# A nanobody interface on a DUF952 domain-containing protein

An alanine flanked by two glutamates marked the centre of the site on this bacterial DUF952 domain-containing protein. It sat on a helix, within reach of all three CDR loops of the starting nanobody. Every structure and outcome here was computed, and none was confirmed by experiment.

Target sequence: MIIYHIVTPEVWEKYKDENEYAAESLEAENFIHCSYRHQLDDVLDRYYRNQEKVLILHINPHLLTAKLVAEPSTKGEVYPHIYGRINKTAIVEVQERRLWNQR

Starting nanobody: EVQVVESGGGLVQPGGSLRLSCAASGFSLSEGGYSIGWYRQAPGNQHERVAIINKYGITNYPDSVKGRFTISRDNAKNTGYLQMNSLKSEDTAVYYCATKRWEVDILIGRYWGQGTQVTVSS

Computed backbone of the complex, before any changes:
Amino acid sequence: MIIYHIVTPEVWEKYKDENEYAAESLEAENFIHCSYRHQLDDVLDRYYRNQEKVLILHINPHLLTAKLVAEPSTKGEVYPHIYGRINKTAIVEVQERRLWNQR
Amino acid sequence: EVQVVESGGGLVQPGGSLRLSCAASGFSLSEGGYSIGWYRQAPGNQHERVAIINKYGITNYPDSVKGRFTISRDNAKNTGYLQMNSLKSEDTAVYYCATKRWEVDILIGRYWGQGTQVTVSS
């Protein structure tokens, strides 16, 4: 089952030549937040509505070197969390999503 | 008012121990889902994270302190702790507590304390 991570193009560009990706929250929370497919549109609507576009990283969890844990958010809904940096070999697609011109 | 206050710093001989406290007031660390982190800064250096405990109780330490420092939290007292054992002169720094709340990798709340001085000297 593919899991998804949302990143801005500006942040992603900083990792252009890196073998691994780390969200800023990793330092403070020990994990990188991801979403299951059915959660993705709600996360985009709630937290990214002021962005012109984002990149959605499609991640194959079987290829991750870091530990994947499904655990509840503060609202109780369960999300996939990656406890470590994301090796780029686990990222199987980088999808551009435009948010202001969506139907 | 909302604040975070560190305490427990001081002067200690090499090999000694100190326990730092990070008391939060005006908000709940557990109900808000806050992580607690300890950071240190020596003069002329950038600050370094030395411990973190997330809202699930998962901890992380850099190699420089691993095995010597232990972070914990007491949700009933709304307080985080840093137990520092086997102290070395290179541990001399101002230690800061930060509490952070994240949603979907977005920082939505952060409180720093004023810092507490730890000096390791013979």

Numbering runs sequentially along each chain and follows no antibody scheme. Each mutant was compared with its parent, the best design up to that point.

## The flanking loops and the central helix

The predicted binding call for N to Y at position 54, Y to T at position 56 and I to F at position 58, all in CDR2, was a loss. Binder N54 had hydrogen-bonded to target Y83 and the E29 backbone, binder Y56 had rested against target F31, E71, P72 and H81, and binder I58 had met target N30 and Y83. The mutant could not be placed reliably, and no single replacement could be blamed.

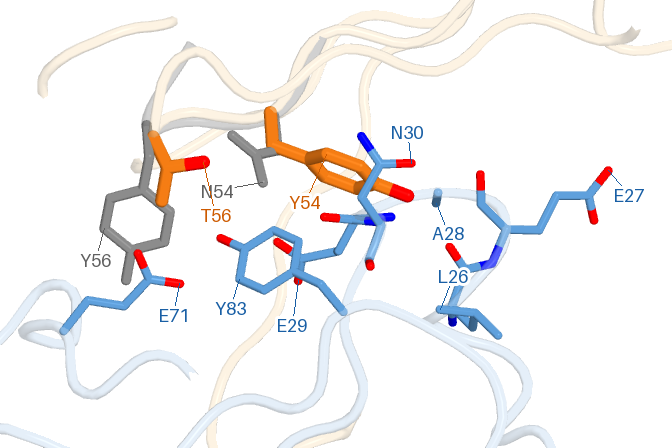
N to Y at position 54 and Y to T at position 56 are overlaid on the parent's pose near target E29, E71 and Y83, with old side chains gray, new ones orange and target residues blue. These views use one predicted model apiece and draw its polar contacts as dashes; a bond that most other predictions lack is treated as absent in the text.

My read on E to S at position 103, in CDR3, was a probable loss in predicted affinity. The glutamate had lain against target Y47 and hydrogen-bonded to it. Serine may have been too short to cover that ring, although the mutant's pose was too uncertain to tell.

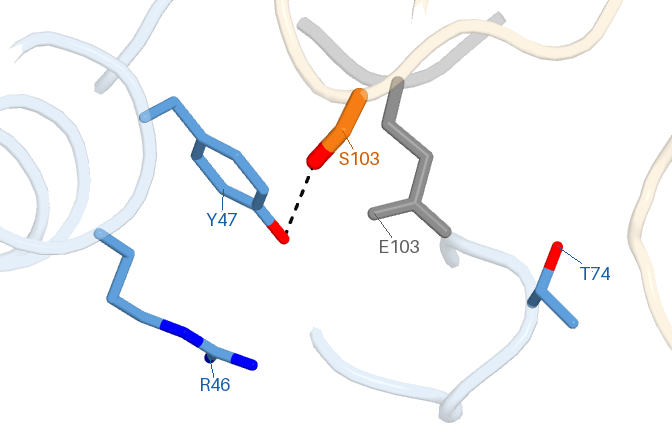
E to S at position 103 is shown with target R46, Y47 and T74.

Introduced into the parent, N to S at position 60, E to R at position 103 and D to L at position 105 produced a computed loss in binding. Binder N60 in CDR2 had only grazed target N30, whereas binder D105 in CDR3 had hydrogen-bonded to target H5, S25 and the H33 backbone. A leucine side chain cannot form such bonds, but the charge reversal beside target Y47 was also suspect, and no dependable pose emerged.

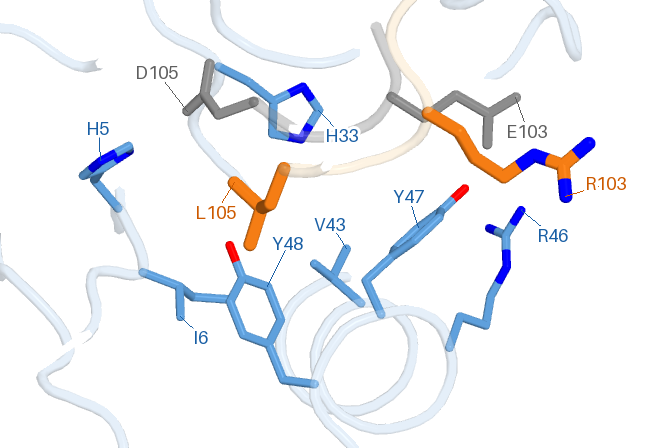
D to L at position 105 and E to R at position 103 are overlaid on the parent's pose near target H5, H33 and Y47.

With S to L at position 35, in CDR1, modelled binding came out weaker than for the parent. The serine had hydrogen-bonded to the backbone of target A28, the central alanine. The mutant's placement was unresolved, but leucine lacks the hydroxyl and probably crowded the helix.

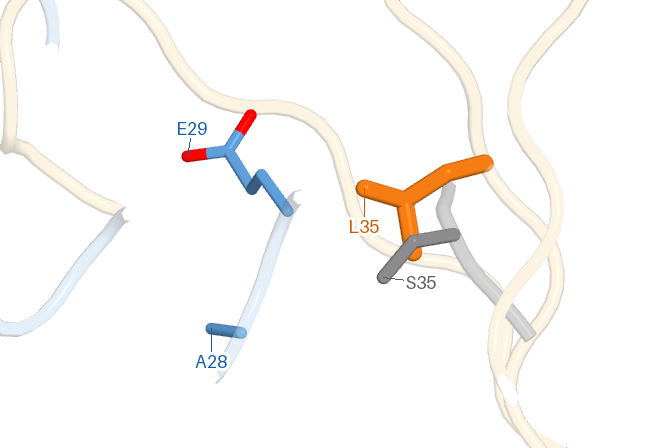
S to L at position 35 is shown beside target A28 and E29.

Judged against the parent, S to R at position 35 conferred diminished predicted binding, again without a trustworthy pose. A positive charge might have seemed suited to target E27 and E29, but the close approach to the A28 backbone apparently favored a small side chain.

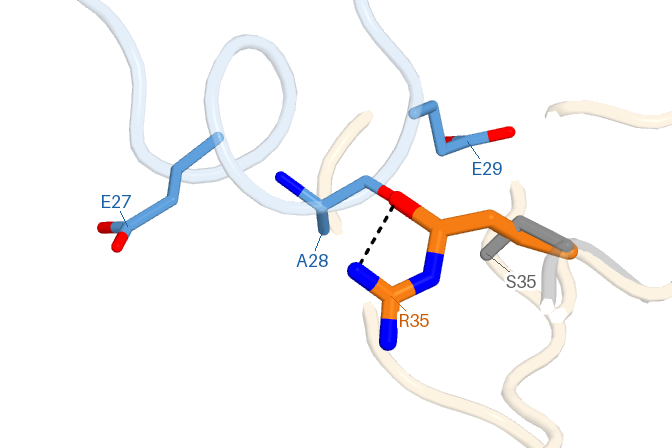
S to R at position 35 is shown with target E27, A28 and E29.

## CDR2 and the target's strands

With Y to H at position 56 included, the binder was expected to underperform the parent. The tyrosine had spanned target F31, E71, P72 and H81 and hydrogen-bonded to the P72 backbone. The smaller histidine ring probably could not do both, though its own contacts remained uncertain.

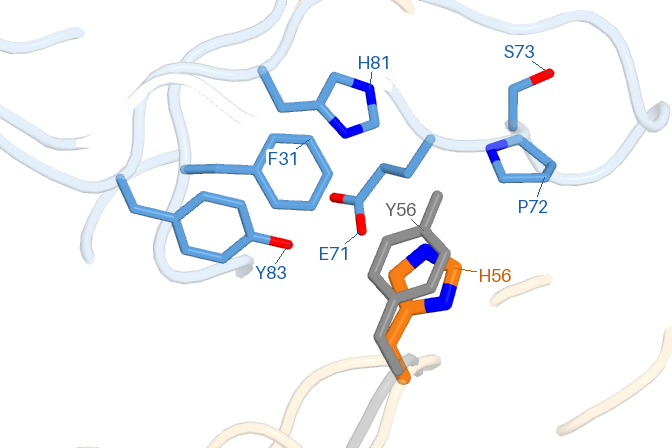
Y to H at position 56 is shown among target F31, E71, P72 and H81.

The predicted call for I to R at position 58 was a gain in binding. Isoleucine had leaned on target Y83 and made a backbone hydrogen bond to target N30. Arginine lost that bond but kept the ring contact and formed a salt bridge with target E71, the likely source of the gain. Binder I52 also shifted from target A28 to N30. This mutant became the parent.

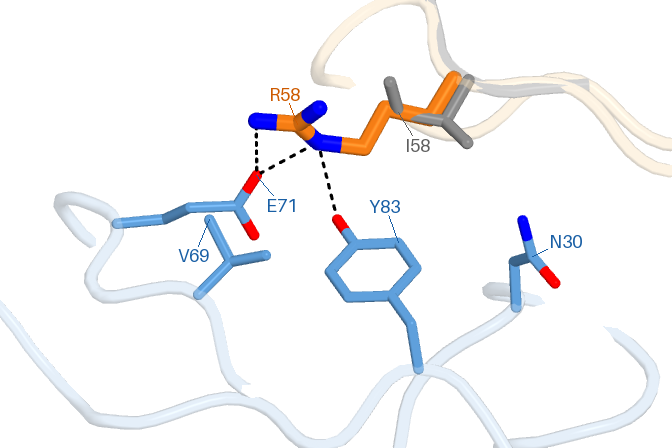
I to R at position 58 is shown with target N30, V69, E71 and Y83.

I read N to S at position 54, Y to P at position 56 and W to D at position 102 as a large loss in predicted affinity. No reliable pose remained. Proline removed the ring lying against target F31 and H81, while in CDR3 aspartate put a negative charge where tryptophan had covered target E24, S25, A28 and E29. Either could have been costly, and the serine's effect could not be separated from theirs.

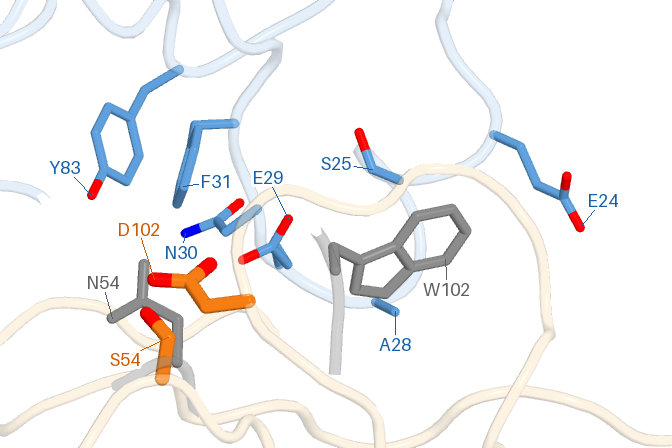
W to D at position 102 and N to S at position 54 are overlaid on the parent's pose near target E24, E29, F31 and Y83.

Placed in the parent, I to F at position 52 produced a large computed loss in binding. This CDR2 isoleucine had sat against target N30. The mutant had no well-defined pose, perhaps because a rigid ring could not fit so near the end of the helix.

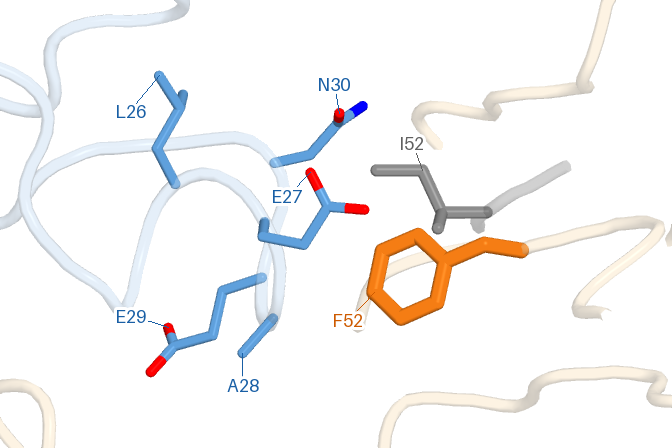
I to F at position 52 is shown beside target A28, E29 and N30.

## CDR3 and the surroundings of the helix

With W to M at position 102, modelled binding came out far stronger than for the parent. Methionine touched the same target residues as tryptophan: E24, S25, A28 and E29. Elsewhere, binder I52 gained contact with target E29, while the losses included the hydrogen bond from binder E103 to target Y47. These contacts did not explain so large a gain, though a flexible chain may have fitted the helix more comfortably. The replacement was carried forward.

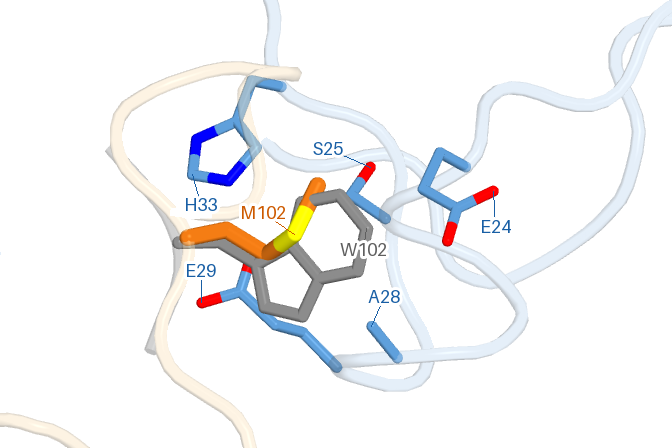
W to M at position 102 is shown against target E24, S25, A28 and E29.

Set against this new parent, G to S at position 109 conferred essentially no change in predicted binding. Neither residue at this CDR3 position made lasting contact with the target, and small rearrangements elsewhere brought no net benefit. Glycine stayed.

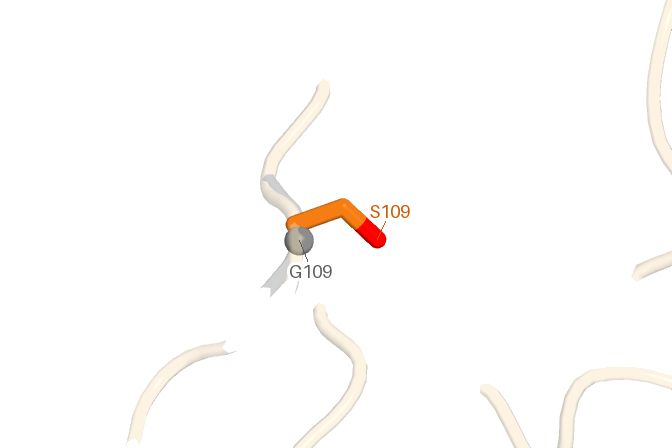
G to S at position 109 is shown with no target residue near enough to draw.

Carrying M to Y at position 102, the binder was expected to fall short of the parent. Tyrosine kept target S25, A28 and E29 but lost E24. Although some contacts appeared elsewhere, binder I52 no longer touched target E29, and binder Y56 lost its packing against target P72. Together with the tryptophan result, this suggested that a bulky ring suited the helix less well than methionine.

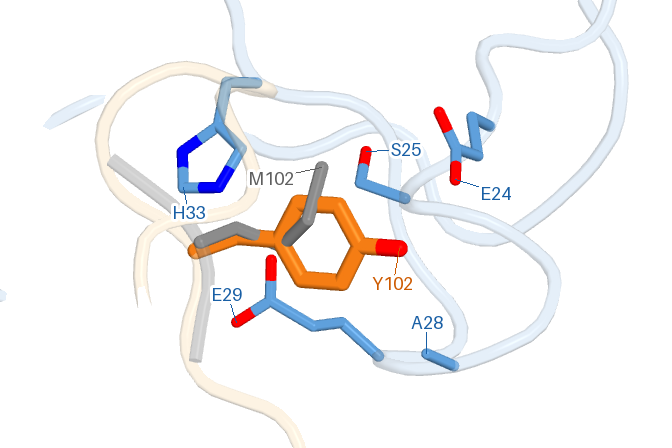
M to Y at position 102 is shown with target E24, S25, A28 and E29.

The computed binding call for Y to T at position 56, N to S at position 60 and D to I at position 105 was a large loss. In the parent, binder Y56 had covered the patch around target P72, and binder N60 and D105 had hydrogen-bonded to target N30 and S25, respectively. The mutant could not be positioned with confidence. Losing the tyrosine was a plausible cause, given the histidine result, but was not isolated here.

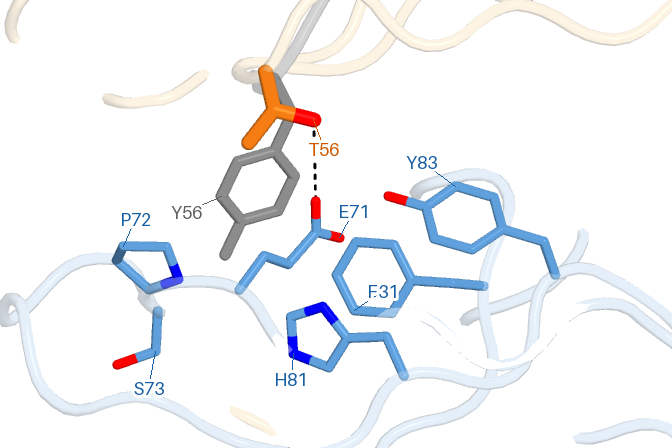
Y to T at position 56 is shown among target F31, E71, P72 and H81.

My read on S to M at position 35 was a large drop in predicted affinity. Methionine touched target A28 but gave up the serine's hydrogen bond to its backbone. Target E27 also lost a hydrogen bond with binder Y39 and a salt bridge with binder K100. As with leucine and arginine, added bulk seemed to disturb the seating of the helix.

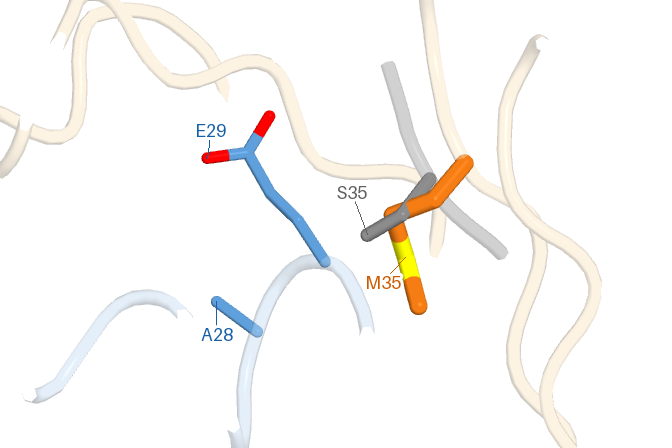
S to M at position 35 is shown beside target A28 and E29.

Introduced into the parent, T to Y at position 59 produced no net change in modelled binding. Both residues at this CDR2 position merely brushed target N30, so the ring apparently found little to engage. Binder E103 regained its hydrogen bond to target Y47, while binder N60 lost its bond to target N30. Threonine was retained.

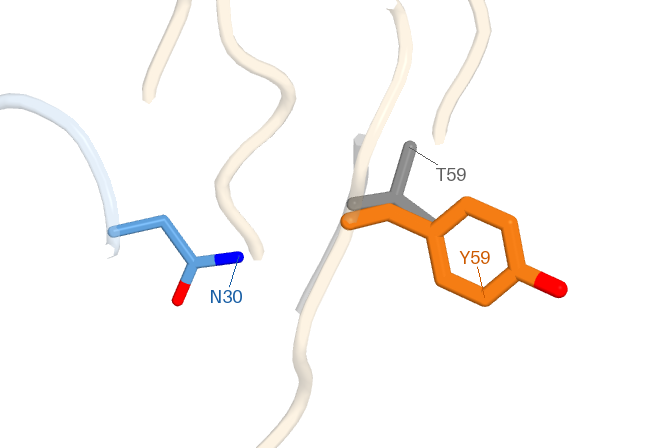
T to Y at position 59 is shown near target N30.

## The aromatic patches on either side

With N to S at position 54, K to A at position 100 and V to F at position 104, predicted binding came out far stronger than for the parent. In CDR3, valine had touched target Y47 and Y48 and made a backbone hydrogen bond to target H33. Phenylalanine lost that bond but nestled among target H33, V43, Y47, Y48 and Y79, a largely aromatic pocket well suited to a ring.

Binder S54 kept the hydrogen bond to target Y83, dropped the one to the E29 backbone and settled against target F31 and Y83. Binder A100 still touched target A28, without lysine's salt bridge to target E27. Filling the pocket was an attractive explanation, but none of these replacements was tested alone. All three passed into the new parent.

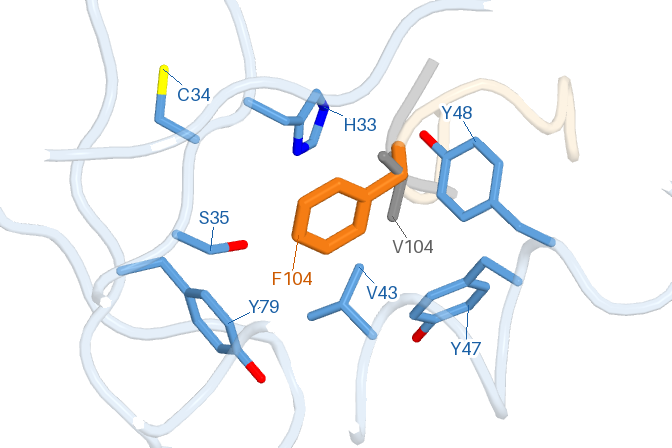
V to F at position 104 is shown among target H33, V43, Y47, Y48 and Y79.

Judged against that parent, D to G at position 105 conferred no real change in computed binding. By then the aspartate lay against target Y48 and hydrogen-bonded to it, having left its original partners. Glycine scarcely reached that ring, but new backbone hydrogen bonds, from binder M102 to target H33 and from binder F104 to target Y48, may have compensated. Aspartate stayed.

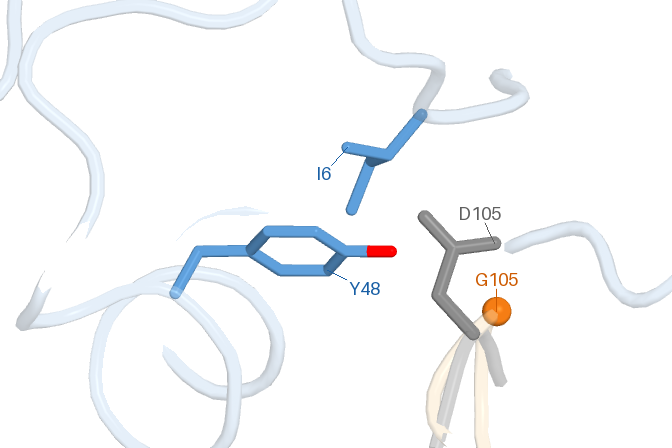
D to G at position 105 is shown with target I6 and Y48.

With K to H at position 55, Y to M at position 56 and M to I at position 102 included, the binder was expected to underperform the parent. In CDR2, histidine met target F31, whereas lysine had only skimmed target T74. Binder M56 kept target E71 and P72 but lost F31, H81 and the hydrogen bond to the P72 backbone. Binder I102 preserved methionine's contacts and added a backbone bond to target H33. The contacts pointed toward position 56 without proving it responsible, and the parent stood.

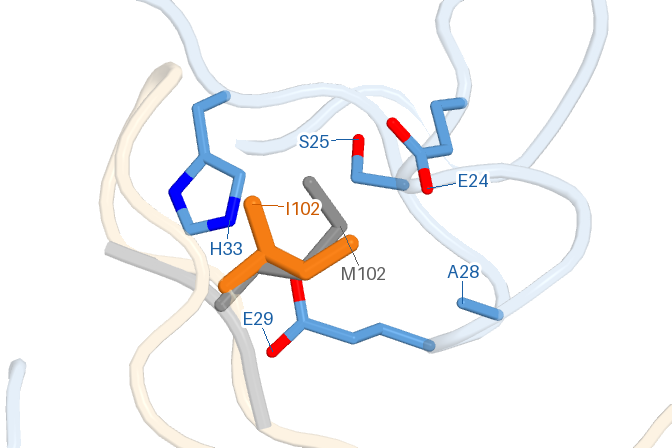
M to I at position 102 is shown with target E24, S25, E29 and H33.

## The interface as a whole

The best design combined N to S at position 54, I to R at position 58, K to A at position 100, W to M at position 102 and V to F at position 104. Its predicted binding was far better than that of the start, and its interface was modelled with confidence.

Final nanobody: EVQVVESGGGLVQPGGSLRLSCAASGFSLSEGGYSIGWYRQAPGNQHERVAIISKYGRTNYPDSVKGRFTISRDNAKNTGYLQMNSLKSEDTAVYYCATARMEFDILIGRYWGQGTQVTVSS

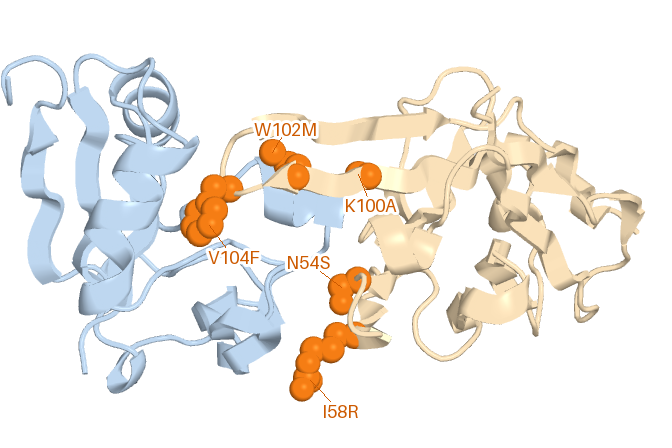
The final complex is shown with the target pale blue, the binder pale orange and the side chains that differ from the start as orange spheres.

At the target's acidic helix, the predictions favored a small hydrogen-bonding serine at binder position 35, isoleucine over phenylalanine at 52 and flexible methionine over an aromatic ring at 102. Binder Y39, R49 and R110 held target E27 through polar contacts, though they were never varied.

On the CDR2 side, they favored tyrosine at binder position 56, spanning target F31, P72 and H81, and arginine at 58, pairing with target E71. On the CDR3 side, they preferred glutamate to serine at 103, beside target Y47. Phenylalanine at 104 filled the aromatic pocket, but was supported only in company with small residues at 54 and 100.

Binder positions 59 and 109 tolerated the replacements tried, as did 105 with glycine in the final background. The predictions argued against bulk at 35, a ring at 52, any of the tested substitutes for tyrosine at 56 and, less certainly, a negative charge at 102 facing the helix's glutamates.